Swaps in a nanobody designed against an acyl-CoA thioesterase

The target is an acyl-CoA thioesterase from a Planctomycetota bacterium, or possibly one domain of it: MPEPHELRIPVRYSETDQMGVVHHGSYVIWLEEGRTALMASLGFPYDEVEKRGFAMAVRNLDLRYREPAKYGDTVLVRTTVERFRSASILYHYEVLRELDQRRLAEGAAEVACLNLRRGWAPAQLPTDIRTALENYLNGPT

The site combines helical surfaces with neighbouring loops and a short stretch of strand. The binder is a 113-residue nanobody that starts as: DVQLQASGGGSVQAGGSLRLSCVASQNITRFNAFGWYRQVPGSQRERVALIYKESATYAGSVEGRFTISRDNAKNSIYLQMNNLKPEDSAVYYCRAFRYEGYWGQGTQVTVSS

On the target, the helices supply Ala37, Ala40, Ser41, Leu42, Glu48, Asp128, Thr131, Asn135 and Tyr136. Loops add Gly43, Phe44, Pro45, Pro140 and Thr141, and the strand adds His5, Glu6 and Leu7.

Every structure and outcome here is computed, and none is measured in an assay. Each variant makes one swap in the running best, which at first is the starting nanobody, and is compared with it.

1. Does p.Lys53Glu make this nanobody a weaker predicted binder of the target? Yes, weaker. In the binder's CDR2, Lys53 rests against target Pro140. Glutamate shortens the side chain and reverses its charge, and either change could matter, but the modelled complex is too uncertain to show why. Lysine stays.

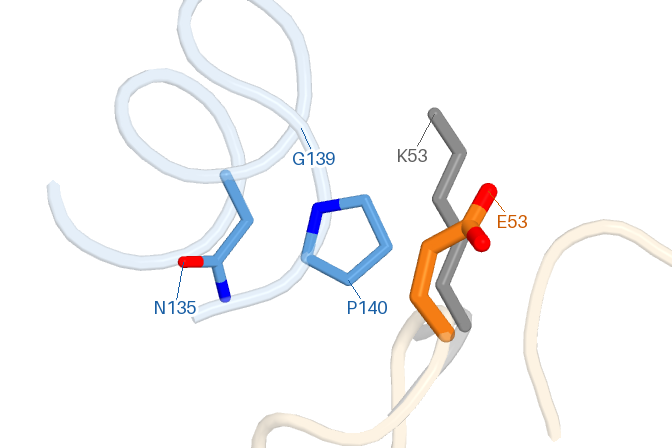
The p.Lys53Glu swap, with the old side chain in gray, the new one in orange, and target Asn135, Gly139 and Pro140 in blue. Dashes in these pictures mark polar contacts in a single prediction; a bond that most other predictions lack is treated as absent in the text.

2. Is p.Phe97Ile predicted to be harmful or helpful to the complex? Harmful. The ring of CDR3 Phe97 lies against target Ser41, Gly43 and Pro45, whereas the isoleucine variant cannot be placed reliably. A branched side chain may cover this stretch less well than a flat phenyl ring. The swap is dropped.

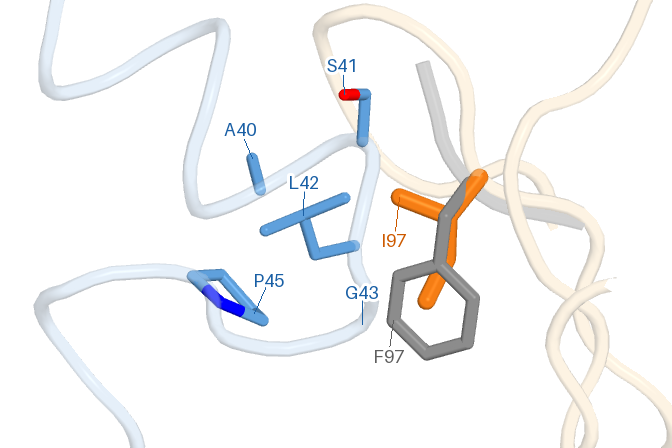
The p.Phe97Ile variant laid onto the earlier design's pose, with target Ala40, Ser41, Leu42, Gly43 and Pro45.

3. Would the nanobody be expected to bind better or worse after p.Ala33Ser? Far better. In CDR1, Ala33 simply touches target Leu42, while serine hydrogen-bonds to the backbone of target Ser41 and Gly43. A small hydroxyl group can reach main-chain atoms in a tight space, which probably underlies the gain. Elsewhere, binder Asn32 meets target Ser41, and the backbone of binder Arg98 bonds to target His5. Binder Arg47 no longer sits near the like charge of target Arg52, and binder Ser55 trades its hydrogen bond to target Asn135 for packing. This variant becomes the running best.

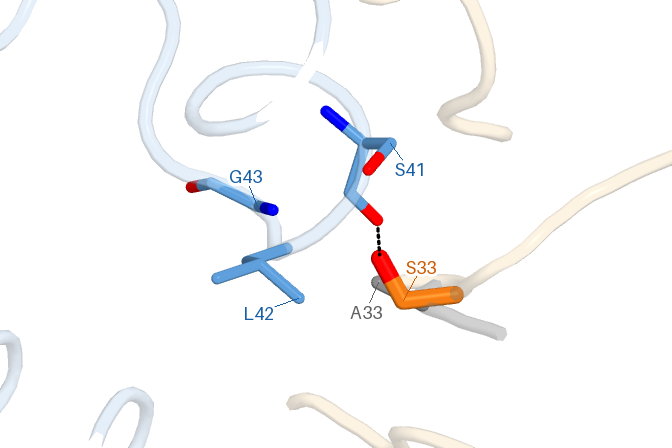
The p.Ala33Ser swap beside target Ser41, Leu42 and Gly43.

4. Following p.Tyr99Asn, how does the nanobody compare with the running best? It is predicted to bind much better. CDR3 Tyr99 leans on His5 and Leu7 in the target's strand. Asparagine keeps the Leu7 contact and forms a hydrogen bond to His5, suggesting that a compact amide suits this spot better than a bulky ring. The swap is carried forward alongside Ser33.

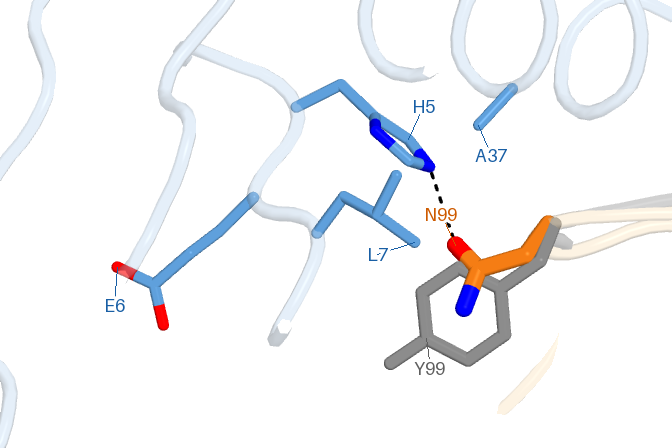
The p.Tyr99Asn swap with target His5, Glu6, Leu7 and Ala37.

5. Does p.Ser33Thr weaken predicted binding? No, it strengthens it. Threonine keeps the hydrogen bond to the backbone of target Ser41, gives up the one to Gly43 and gains packing against Leu42. Its extra methyl group seems to let one CDR1 residue make both polar and nonpolar contacts. The gain comes even though binder Asn32 loses target Ser41 and binder Leu50 eases away from target Gly43 and Phe44. The running best now carries Thr33 and Asn99.

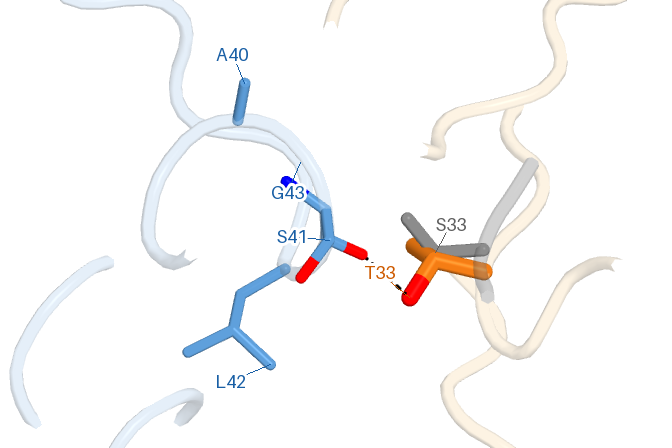
The p.Ser33Thr swap next to target Ala40, Ser41, Leu42 and Gly43.

6. Is p.Phe97Tyr harmful or helpful to the modelled complex? Very harmful. Binder Phe97 now covers target Ala40 as well as Ser41, Gly43 and Pro45, and tyrosine loses Ala40. Binder Lys53 also loses the hydrogen bond it now makes to target Pro140, and binder Asn99 leaves target Leu7, although framework Tyr37 gains a bond to target Glu48. The added hydroxyl may shift how the nanobody sits. Phenylalanine stays.

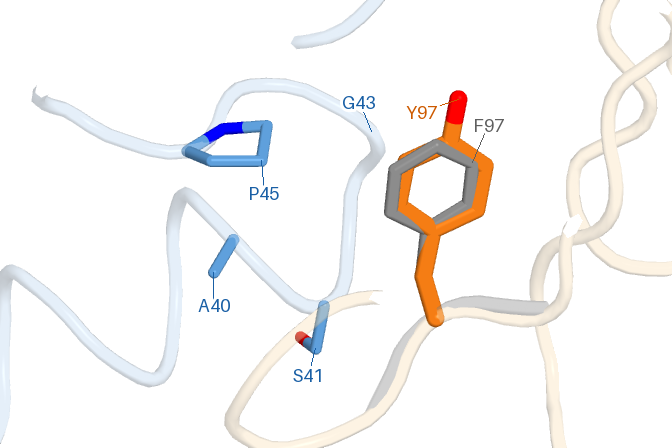
The p.Phe97Tyr swap with target Ala40, Ser41, Gly43 and Pro45.

7. Would predicted binding be better or worse after p.Tyr52Val? Much worse. CDR2 Tyr52 spans target Leu42, Asn135 and Tyr136, linking two helical parts of the site. Valine only grazes Leu42 and appears too short to bridge them. Tyrosine is kept.

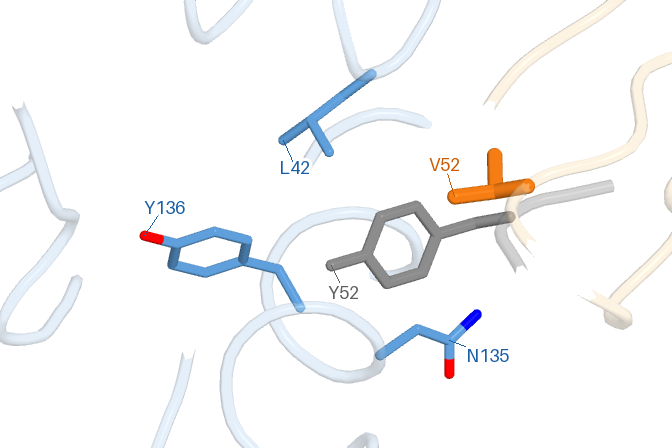
The p.Tyr52Val swap among target Leu42, Asn135 and Tyr136.

8. Following p.Phe97Trp, how does computed binding compare with that of the running best? It is far worse. Tryptophan retains target Ala40, Ser41 and Gly43 but loses Pro45. Binder Lys53, Arg98 and Asn99 lose their respective links to target Pro140, Ser41 and Leu7. New contacts from binder Arg47, Leu50 and Thr57 to target Asp128, Phe44 and Thr131 do not compensate. The larger ring plausibly tilts the interface, and the swap is dropped.

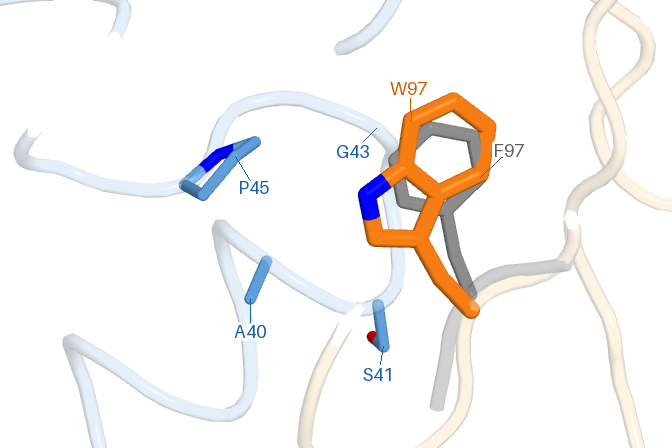
The p.Phe97Trp swap beside target Ala40, Ser41, Gly43 and Pro45.

9. Does p.Phe97His make the nanobody a weaker predicted binder? Yes, much weaker. No dependable complex emerges, so what becomes of the ring's contacts with target Ala40, Ser41, Gly43 and Pro45 is unknown. Histidine is flat but smaller and more polar than phenylalanine, which may suit this patch poorly. The running best is unchanged.

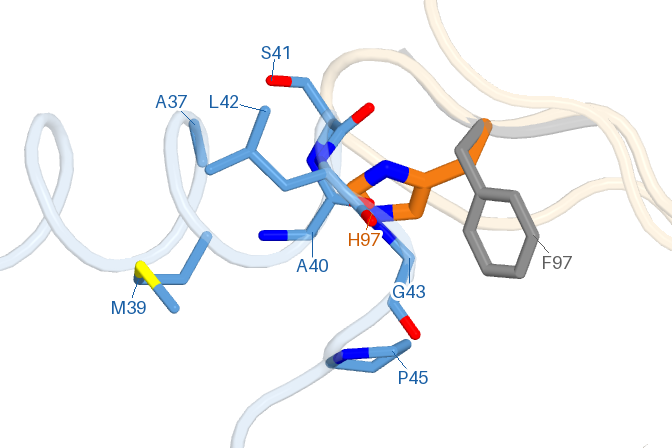
The p.Phe97His variant overlaid on the earlier design's pose, with target residues including Ala40, Ser41, Gly43 and Pro45.

10. Is p.Gly101Gln expected to harm or help the complex? To harm it. CDR3 Gly101 only brushes target Pro45, while glutamine packs against it. Binder Arg47 also gains a salt bridge to target Asp128, and binder Leu50 meets target Phe44. These added contacts do not explain the decline, though the loop may depend on glycine's backbone freedom. Glycine stays.

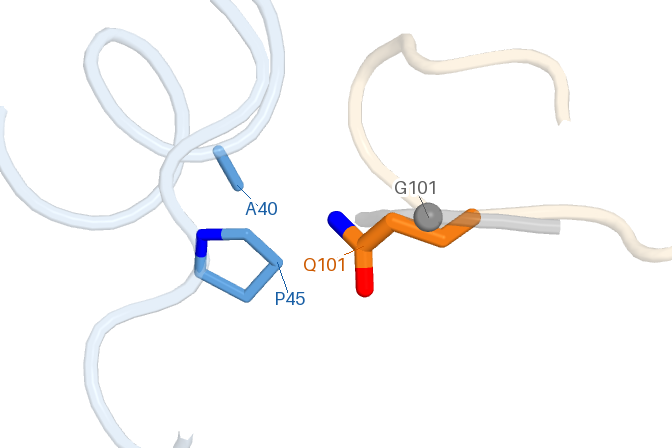
The p.Gly101Gln swap near target Ala40 and Pro45.

11. Would the nanobody be predicted to bind better or worse after p.Arg95His? Far worse. CDR3 Arg95 forms a salt bridge with target Glu48. Histidine is shorter and mostly uncharged at neutral pH, so it probably cannot replace that pairing, although the variant's placement is too uncertain to confirm this. Arginine is retained.

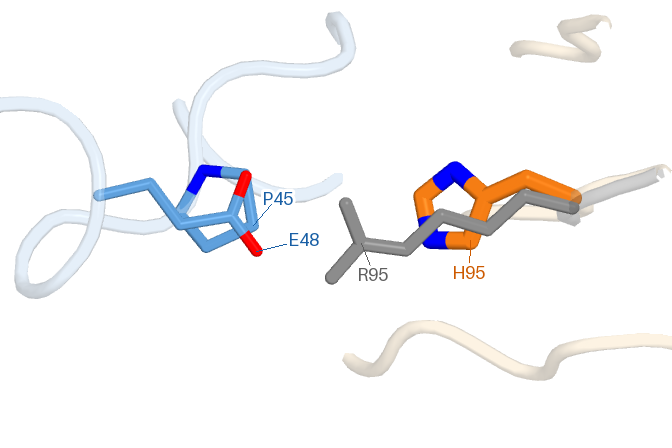
The p.Arg95His variant laid onto the earlier design's pose, with target Pro45 and Glu48.

12. Following p.Lys53Asn, how does the nanobody compare with the running best? Its predicted binding is much worse. Binder Lys53 hydrogen-bonds to the backbone of target Pro140, which asparagine scarcely reaches. As with glutamate, the loss of lysine's length or its positively charged tip may be responsible. The swap is dropped.

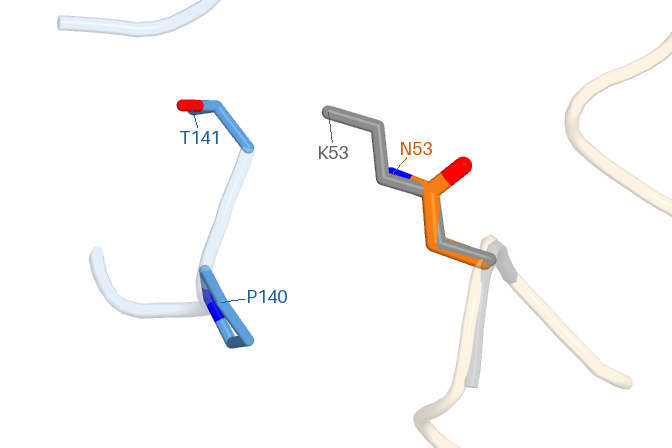
The p.Lys53Asn swap with target Pro140 and Thr141.

13. Does p.Phe97Leu weaken modelled binding? Yes, greatly. Phenylalanine's fit against target Ala40, Ser41, Gly43 and Pro45 gives way to a complex too uncertain to interpret. Leucine is also nonpolar, so hydrophobicity alone seems insufficient without the ring's shape. Binder Phe97 stays.

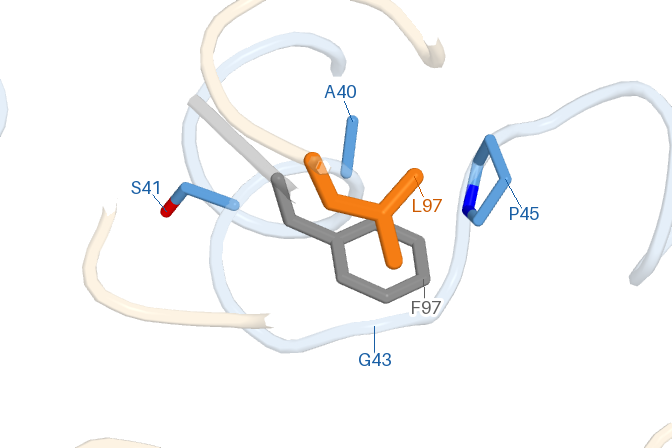
The p.Phe97Leu swap next to target Ala40, Ser41, Gly43 and Pro45.

14. Is p.Leu50Lys harmful or helpful to the predicted complex? Neither; it is roughly neutral. CDR2 Leu50 by now only skims target Leu42, Gly43 and Phe44, so there is little packing to lose. Lysine adds a hydrogen bond to the Leu42 backbone, perhaps offset by the cost of drawing a charge away from water. The running best keeps leucine.

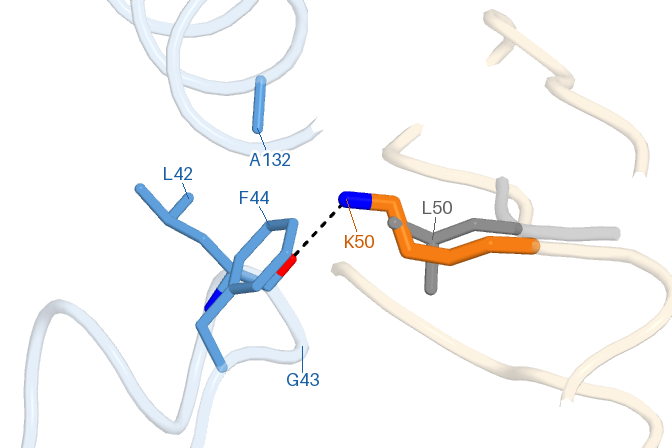
The p.Leu50Lys swap with target Leu42, Gly43, Phe44 and Ala132.

15. Would computed binding be better or worse after p.Arg98Tyr? Far worse. CDR3 Arg98 shares a backbone-to-backbone hydrogen bond with target Ser41, whereas tyrosine hardly meets that residue. Binder Phe97 loses target Ala40 and binder Asn99 loses target Leu7, suggesting that the new side chain displaces the loop. Binder Arg47 and Leu50 gain contacts with target Asp128 and Phe44, but these do not make up the loss. Arginine stays.

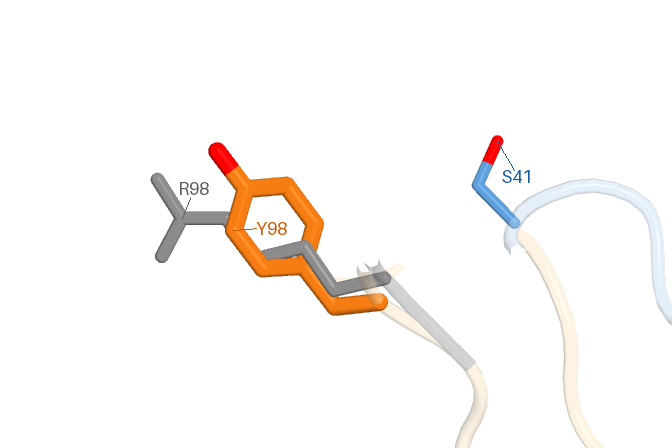
The p.Arg98Tyr swap beside target Ser41.

The best design overall is variant 5, which differs from the start by p.Ala33Thr/p.Tyr99Asn. It is predicted to bind far better than the starting nanobody, and its interface is modelled with confidence. Its sequence is: DVQLQASGGGSVQAGGSLRLSCVASQNITRFNTFGWYRQVPGSQRERVALIYKESATYAGSVEGRFTISRDNAKNSIYLQMNNLKPEDSAVYYCRAFRNEGYWGQGTQVTVSS

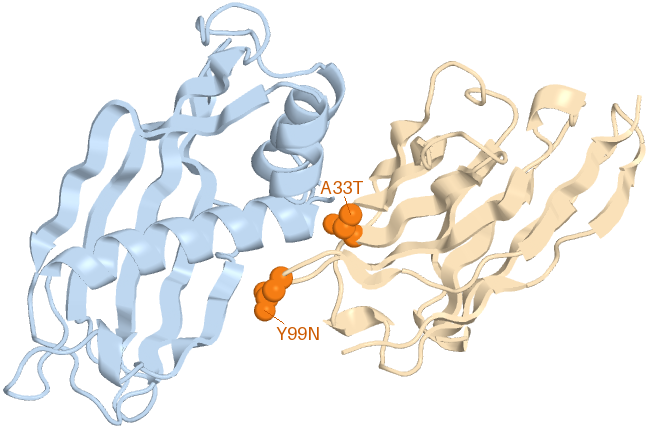
The whole final complex, with the target in pale blue, the binder in pale orange and the side chains changed by p.Ala33Thr/p.Tyr99Asn as orange spheres.

Against this target, the predictions favor compact hydrogen-bonding side chains at two binder positions. At 33, threonine does best of those tried, bonding to the backbone of target Ser41 while touching Leu42. At 99, asparagine bonds to target His5 and rests against Leu7 and Ala37.

They also favor keeping two of the binder's rings: Phe97 over target Ala40, Ser41, Gly43 and Pro45, and Tyr52 across target Leu42, Asn135 and Tyr136. Long, positive side chains are preferred at binder Arg95, facing target Glu48, and Lys53, reaching target Pro140. Binder Arg98 is worth keeping even though it meets target Ser41 through its backbone. Framework Arg47 contacts target Gly43 and Phe44, and binder Ser55 contacts target Asn135, but no swap tests either.

Binder position 50 accepts lysine without predicted benefit. The predictions argue against shortening the side chains at binder positions 52, 53 and 95, placing tyrosine at 98 or glutamine at 101, and replacing Phe97 with an aliphatic side chain or a larger or more polar ring.